Side-chain preferences of a nanobody designed against an HNH endonuclease

The target is an HNH endonuclease from Gammaproteobacteria, or possibly one domain of it.

Target sequence: MAAKTIKEINNKYSYTDENPGGKTDASLVSCAQCENYNELQYIYNEKLKPYIDKSKFTEQKAITALEETCNELKNPRKRTDFYKTLSTKLNITIE

Starting nanobody, the first template: QVQLQESGGGLVQPGGSLRLSCAASGTIYDSNPMGWYRQAPGKERELVASIRGIRHIYYAESVEGRFTISRDNVKNTLYLQMNSLKPEDTAMYYCRDFFHESWGQGTQVTVSS

The predicted pose of the binder on its target:
């Protein structure tokens, strides 16, 4: 079932299964919620929302891209790979 | 966007202490994954410590027990408390915001007798 919200994406994952800790932890993207930190929500707000506001793509397209990126990049998900894949899916450059 | 400014470096004798600060400006989310790297002359930049959230902290083995990473979200500042400094800790220290993939300019730490 395609996610319609970021929370629906988060609910498909468990943080402890996704991010085992250690030296690479901060460089990885978690598709699960981590305590009070929701990386997908912050990527949406900071990196994608400006394009939605300019009508480059819809909110639904952004959420679909996030869901597909989480599914296609197997754990561990390097942040650089996540941003690159998401950029390709939405035809933007995430900086 | 975020801009990072490190401070607190300097010259210190072995066994001494320094506290590095990294002031952040721009959009900062609470619990952004952040960290400290260092680069000694002729060596690659290496991760020293990182923090995500309140309990996901990593330290490099060479500094564990001597360095403490912390953050003050009210001041948007990341800290590195460095105790029991050794000559091998001499390096340029850089602040990193992993979410924005941003670096600071660095602050020099020199530990020599």
């Amino acid at each position: 079932m395609a996610a319609k919200t970021i929370k629906e994406i988060n609910n498909k994952y468990s943080y402890t299964d996704e991010n085992p800790g250690g030296k690479t932890d901060a460089s990885l993207v978690s598709c699960a919620q981590c305590e009070n930190y929701n990386e997908l929500q912050y990527i949406y707000n900071e990196k994608l929302k400006p394009y939605i506001d300019k009508s480059k793509f819809t909110e639904q397209k952004a959420i679909t891209a996030l869901e597909e990126t989480c599914n296609e990049l197997k754990n561990p998900r390097k942040r650089t790979d996540f941003y690159k894949t998401l950029s390709t899916k939405l035809n933007i450059t995430i900086e | 966007q975020v801009q990072l400014q490190e401070s607190g470096g300097g010259l210190v004798q072995p066994g001494g202490s320094l506290r590095l600060s990294c002031a952040a400006s721009g959009t900062i989310y609470d619990s952004n994954p952040m960290g400290w790297y260092r680069q000694a002359p002729g060596k690659e930049r290496e991760l020293v410590a990182s923090i995500r959230g309140i309990r996901h902290i990593y330290y490099a083995e060479s500094v564990e027990g001597r360095f403490t990473i912390s953050r003050d979200n009210v001041k948007n500042t990341l800290y590195l408390q460095m105790n029991s400094l050794k000559p091998e800790d001499t390096a340029m220290y850089y602040c990193r915001d992993f979410f924005h993939e941003s670096w600071g300019q660095g602050t020099q730490v020199t530990v020599s007798s």

The site on the target combines helical residues, including Tyr15, Asp25, Ala26, Tyr42, Ile43, Glu46 and Arg79, with loops around Gly22 and Glu35. The nanobody meets it with all three of its CDR loops and with framework residue Leu47. Numbering is sequential along each chain. All structures here are models of the complex, and all outcomes are predicted from them, not measured.

The first mutant, H56R in CDR2, is superior by the score. Histidine packs against target Tyr15; arginine keeps that contact and adds hydrogen bonds to the backbone of target Asn19 and Pro20. Its greater reach and extra donors probably explain the gain, which comes although binder Arg52 loses its salt bridge to target Asp25. This mutant becomes the template.

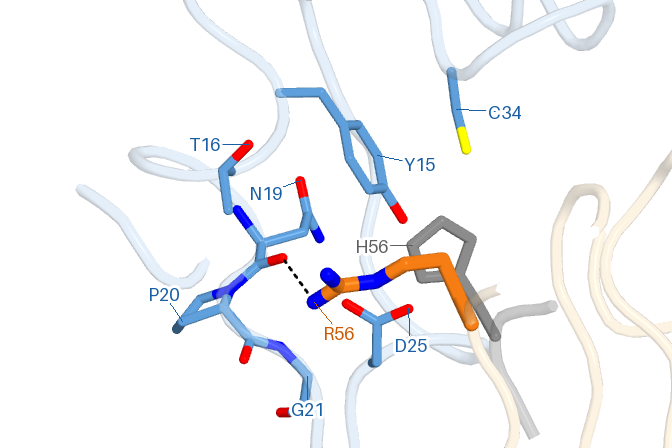
H56R, with the old side chain gray, the new one orange, and target residues including Tyr15, Asn19 and Pro20 blue. The close-ups each come from a single predicted structure, whose polar contacts are dashed; only those that persist from model to model count as bonds in the text.

With G53Y/F98W/F99Y, in CDR2 and CDR3, predicted binding is greatly reduced. In the template, Gly53 grazes target Cys34 and Glu35, Phe98 rests on target Ala26 and Ser27, and Phe99 lies against target Glu39, Tyr42 and Ile43. All three substitutions add bulk, so crowding is plausible, but the mutant cannot be placed reliably and no single substitution can be blamed.

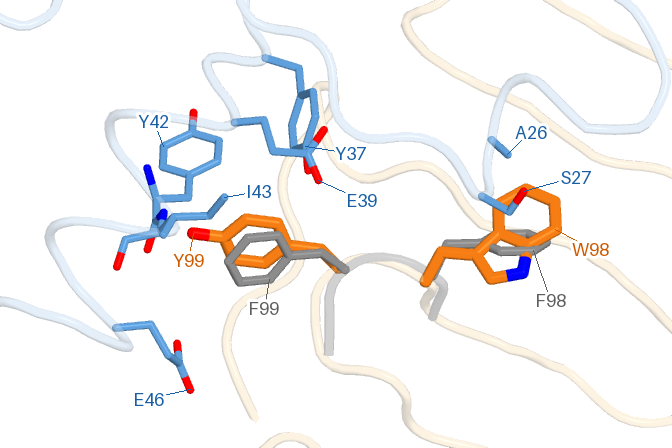
F98W and F99Y laid onto the template's pose, near target Ala26, Ser27, Tyr42 and Ile43.

T27G, in CDR1, is inferior by the score. Threonine only brushes target Glu46, and glycine has no lasting contact. Nearby, binder Tyr29 loses its hydrogen bond to Glu46 amid other contact changes, so the flexibility of glycine may unsettle the loop. Thr27 stays.

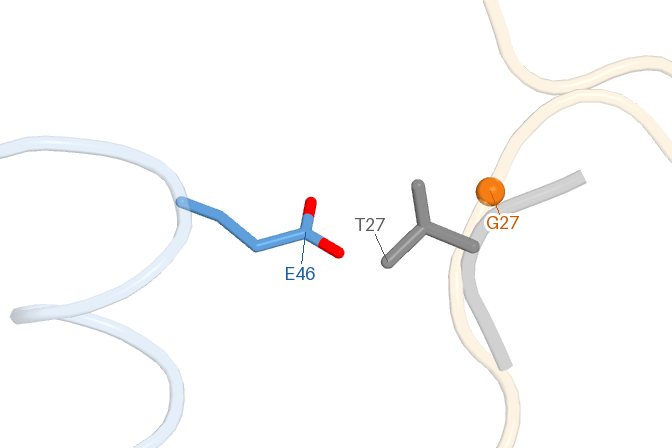
T27G beside target Glu46.

Y29I/D30R/N32H, all in CDR1, leaves predicted binding essentially unchanged. Ile29 gives up the tyrosine's contacts with target Tyr42 and Glu46, and Arg30 loses the aspartate's hold on target Asn36. Position 32 trades packing against target Tyr37 for a hydrogen bond to Glu46, while binder Ser31 now meets Tyr42. These new contacts may offset the losses. The template is kept.

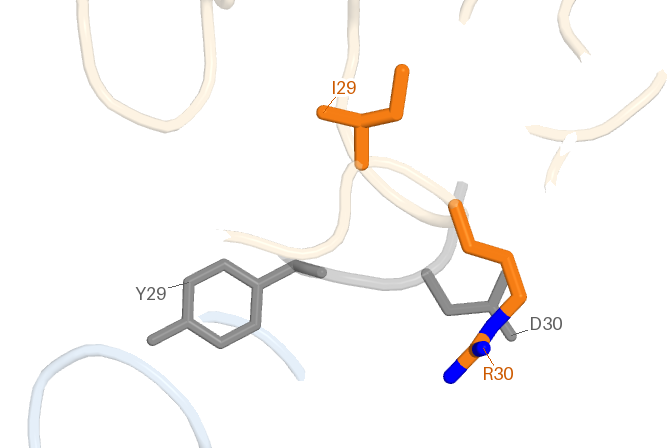
Y29I and D30R, with the old binder laid onto the new pose and no target residue near enough to draw.

R52K, in CDR2, improves predicted binding. Like arginine, lysine donates hydrogen bonds to the backbone of target Asp25 and Leu28 and forms a salt bridge with target Glu39. It drops the hydrogen bond to target Tyr15 and the contact with Cys34, but gains packing against Asp25 and Tyr37. The arginine's close approach to positively charged target Arg79 also disappears, so the compact amine may fit with less repulsion. Lys52 is carried forward.

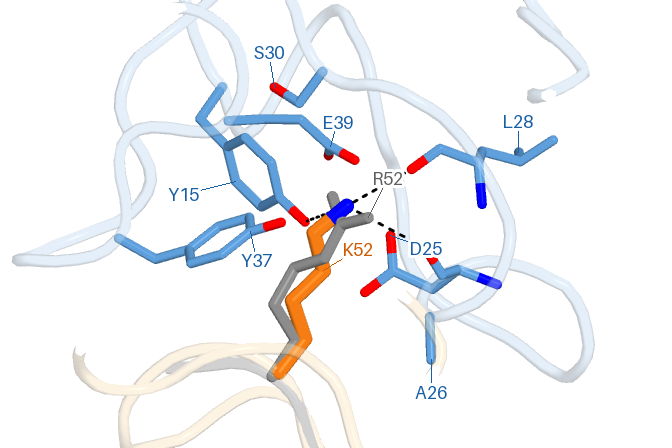
R52K among target Tyr15, Asp25, Leu28, Tyr37 and Glu39.

D30G, in CDR1, is about level by the score. The aspartate's hydrogen bond to target Asn36 goes, but binder Ser31 gains one to that residue's backbone, and the backbone of binder Tyr29 gains one to target Tyr42. The neighbors appear to compensate, and the template remains as it is.

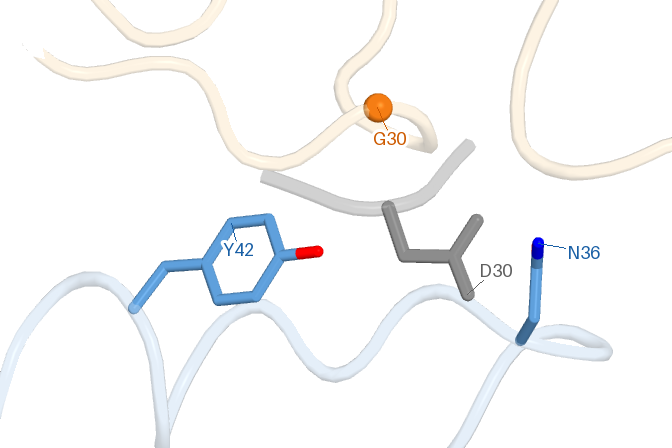
D30G near target Asn36 and Tyr42.

Y29F/Y58R/F98H, one substitution in each CDR, is far inferior by the score. Lacking the hydroxyl, Phe29 keeps target Tyr42 but loses Glu46. Arg58 gains a hydrogen bond to the backbone of target Gly22 but gives up the tyrosine's packing against Lys23. His98 retains the phenylalanine's contacts with target Ala26, Ser27 and Arg79. The binder also shifts on the site, and the cost cannot be assigned to one substitution.

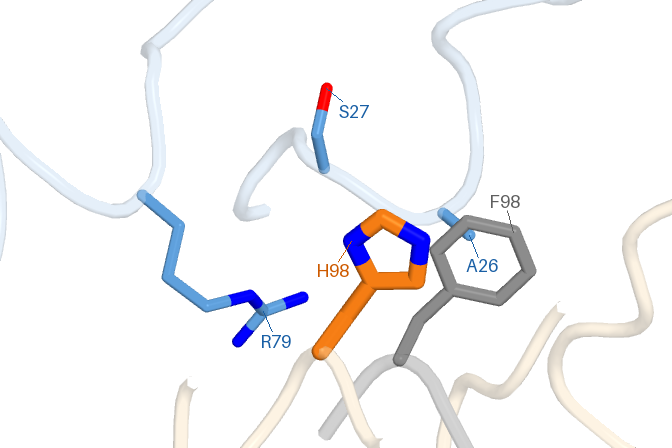
F98H with target Ala26, Ser27 and Arg79.

For D30E, in CDR1, predicted binding is much the same. The longer acid keeps the hydrogen bond to target Asn36, packs against it, and adds a backbone hydrogen bond to target Tyr42. The extra contacts bring no evident benefit, which, together with the glycine result, suggests a tolerant position. Asp30 is retained.

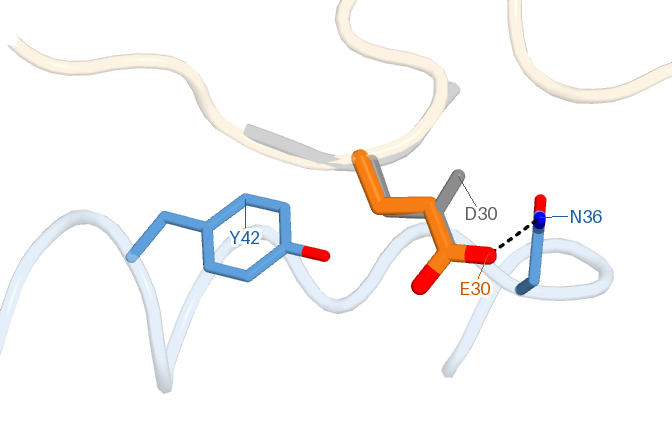
D30E beside target Asn36 and Tyr42.

H100P, in CDR3, sharply reduces predicted binding. Histidine makes only glancing contact with target Glu46, which hardly explains the loss, and the mutant yields no trustworthy model of the complex. Proline restricts the backbone and removes its amide hydrogen, so it may distort the loop that presents binder Phe98 and Phe99.

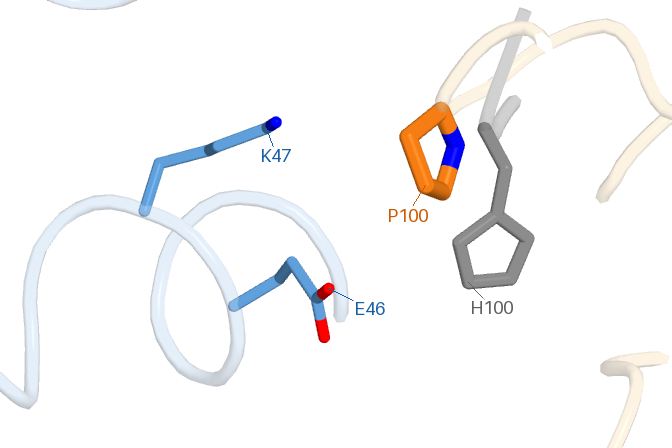
H100P laid onto the template's pose, near target Glu46 and Lys47.

F99L, also in CDR3, is inferior by the score, and by a wide margin. Leucine still touches target Tyr42, Ile43 and Glu46, and adds a backbone hydrogen bond to target Tyr83, so its own contacts do not account for the result. A broad, flat ring may cover this helical surface better. Elsewhere, binder Ile54 loses its backbone hydrogen bond to target Glu35.

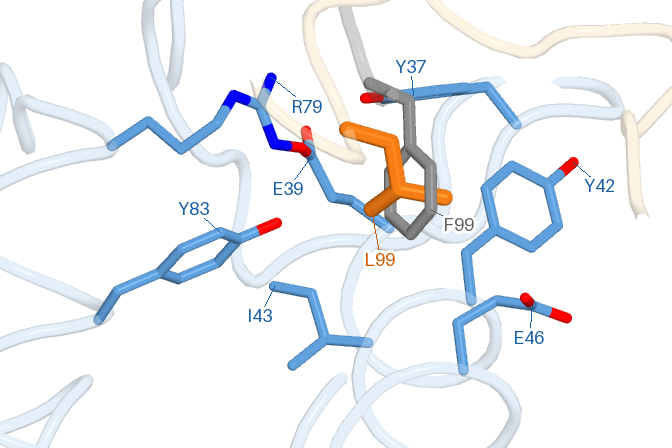
F99L with target Tyr42, Ile43, Glu46 and Tyr83.

With S31G/N32L/I54L, spanning CDR1 and CDR2, predicted binding is improved. Gly31 loses the serine's hydrogen bond to target Asn36, and Leu32 only skims target Tyr37, where asparagine packs. Leu54 preserves the isoleucine's packing and backbone hydrogen bond with target Glu35 and extends to Asn36. A better fit to that loop, or fewer polar groups to desolvate, could be responsible, but no substitution is isolated. All three enter the template.

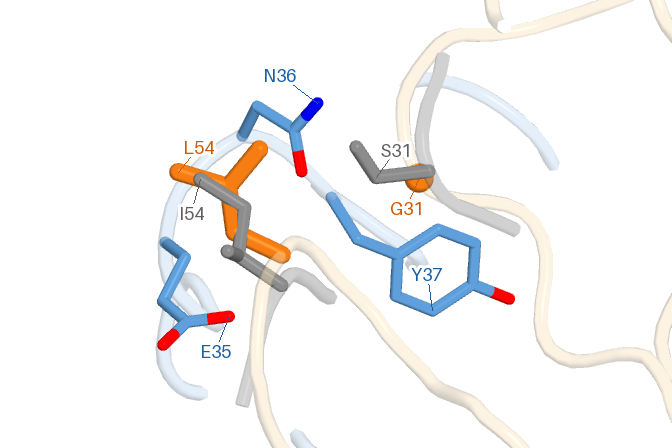
I54L and S31G along target Glu35, Asn36 and Tyr37.

P33M, in CDR1, is far inferior by the score. Proline nestles against target Ala26 and Tyr37, whereas the mutant's placement is too uncertain to assign contacts. Methionine may be too long for the space, or the loop may depend on proline's rigidity.

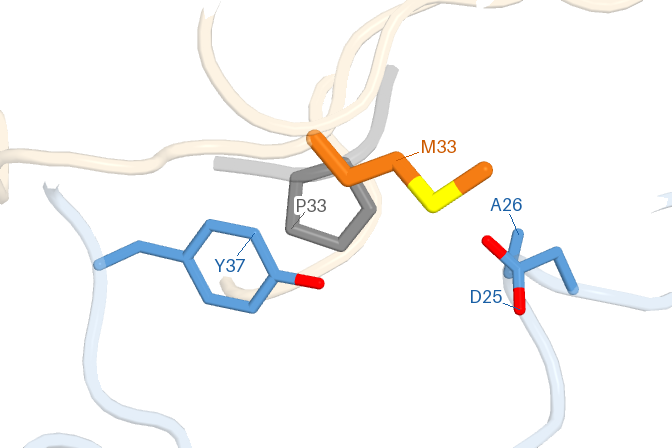
P33M near target Asp25, Ala26 and Tyr37.

Y29I/D30S/F99I, in CDR1 and CDR3, greatly reduces predicted binding. Ile29 loses target Tyr42 and Glu46, while Ser30 hydrogen-bonds to target Asn36 in place of packing there. Ile99 keeps Tyr42 but exchanges target Ile43 for Tyr37, and binder Phe98 loses its backbone hydrogen bond to target Arg79. F99I is the likeliest cause, since Y29I is tolerated in an earlier combination and position 30 accepts varied residues, though it is not tested alone.

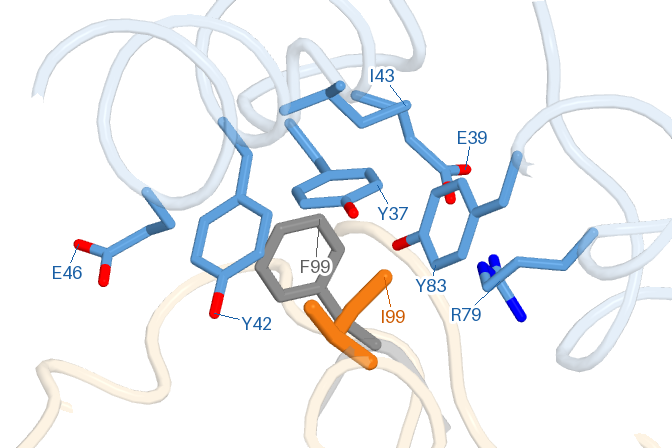
F99I with target Tyr37, Tyr42, Ile43 and Arg79.

The CDR3 mutant E101L is inferior by the score. Glutamate lies against target Arg79, whereas leucine packs against target Tyr83. The template shows no salt bridge here, but an acid may still suit the neighborhood of arginine better than a hydrocarbon does. Glu101 stays.

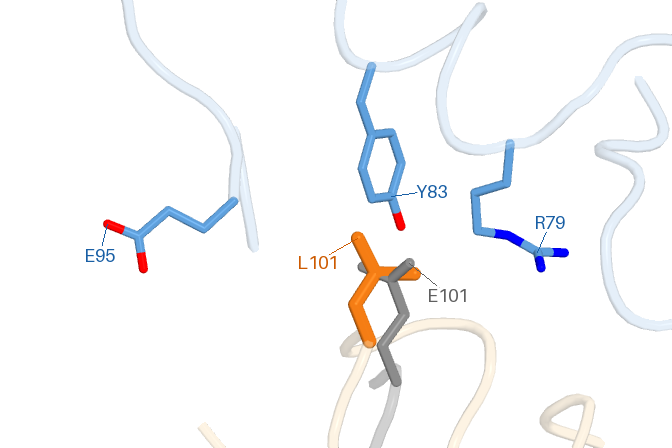
E101L near target Arg79, Tyr83 and Glu95.

L54Q, in CDR2, leaves predicted binding about unchanged. Glutamine keeps the backbone hydrogen bond to target Glu35 and the contact with Asn36, although it no longer packs against Glu35. The backbone interaction may matter more here than a hydrophobic side chain. The template keeps leucine.

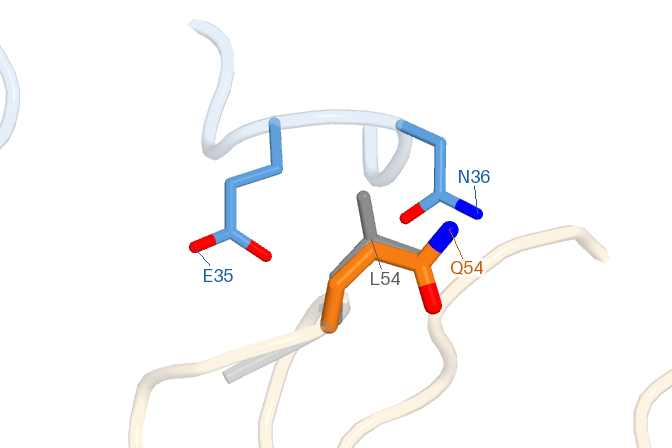
L54Q beside target Glu35 and Asn36.

With F99D, in CDR3, predicted binding is strongly reduced. The binder adopts a different pose, in which aspartate hydrogen-bonds to target Tyr42 and Tyr83 and forms a salt bridge with target Lys47. These polar contacts apparently cannot replace the ring's packing against target Tyr42 and Ile43.

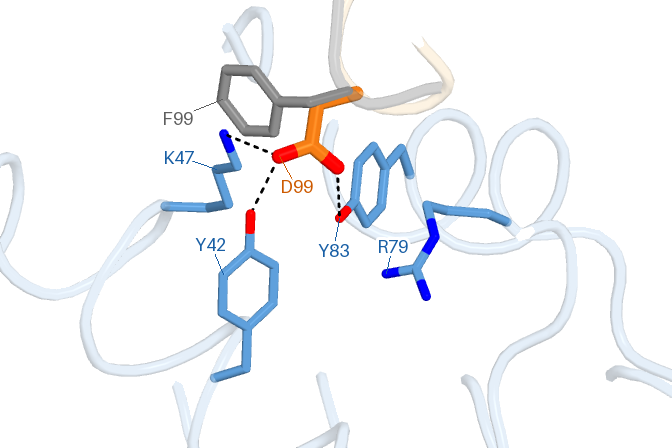
F99D, with the old binder laid onto the new pose, near target Tyr42, Lys47 and Tyr83.

K52Y/G53A/E101D, in CDR2 and CDR3, is far inferior by the score. Tyr52 hydrogen-bonds to target Tyr15 and Asp25 but lacks the lysine's bonds to the backbone of Asp25 and Leu28. Ala53 packs against target Glu35, which glycine only grazes, and the shorter Asp101 loses target Arg79. Binder Arg55 and Arg56 also lose their salt bridges to target Glu35 and Asp25, respectively. Disruption of the CDR2 polar network is a plausible cause, though the substitutions cannot be separated.

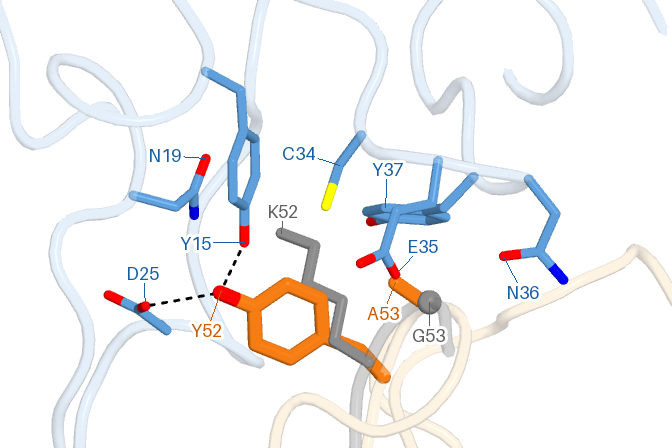
K52Y and G53A among target Tyr15, Asp25, Glu35 and Tyr37.

The best design combines H56R, R52K and S31G/N32L/I54L. It is far superior to the starting nanobody by the score, and its interface is predicted with confidence.

Final sequence: QVQLQESGGGLVQPGGSLRLSCAASGTIYDGLPMGWYRQAPGKERELVASIKGLRRIYYAESVEGRFTISRDNVKNTLYLQMNSLKPEDTAMYYCRDFFHESWGQGTQVTVSS

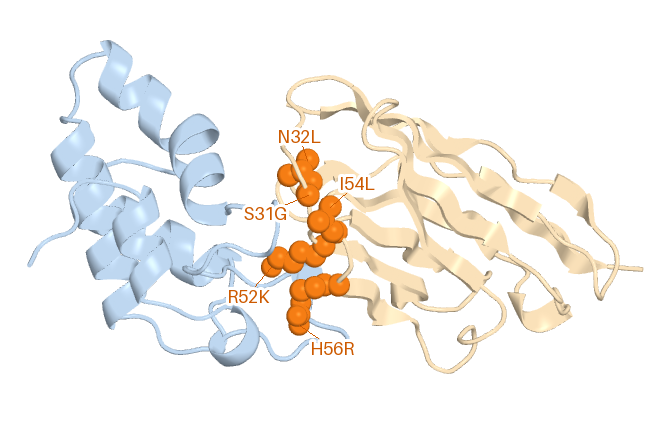
The final complex, with the target pale blue, the binder pale orange, and side chains that differ from the start as orange spheres.

The predictions favor a positively charged CDR2 facing the target's acids and backbone carbonyls: lysine at 52 for target Asp25 and Leu28, arginine at 56 for target Asn19 and Asp25, and the original Arg55, never varied, for target Glu35. They also favor phenylalanine at 99 against target Tyr42 and Ile43, proline at 33 against target Ala26 and Tyr37, and glutamate at 101 beside target Arg79. Binder Gly53, Tyr58 and Phe98 are worth keeping, although the evidence comes only from combined substitutions, as it does for Gly31, Leu32 and Leu54. Binder position 30 is permissive, and 54 also accepts glutamine.

The models argue against an aliphatic or acidic residue at binder position 99, methionine at 33 and leucine at 101. They also disfavor glycine at 27 and proline at 100, where loop shape appears to matter even though the side chains scarcely meet the target.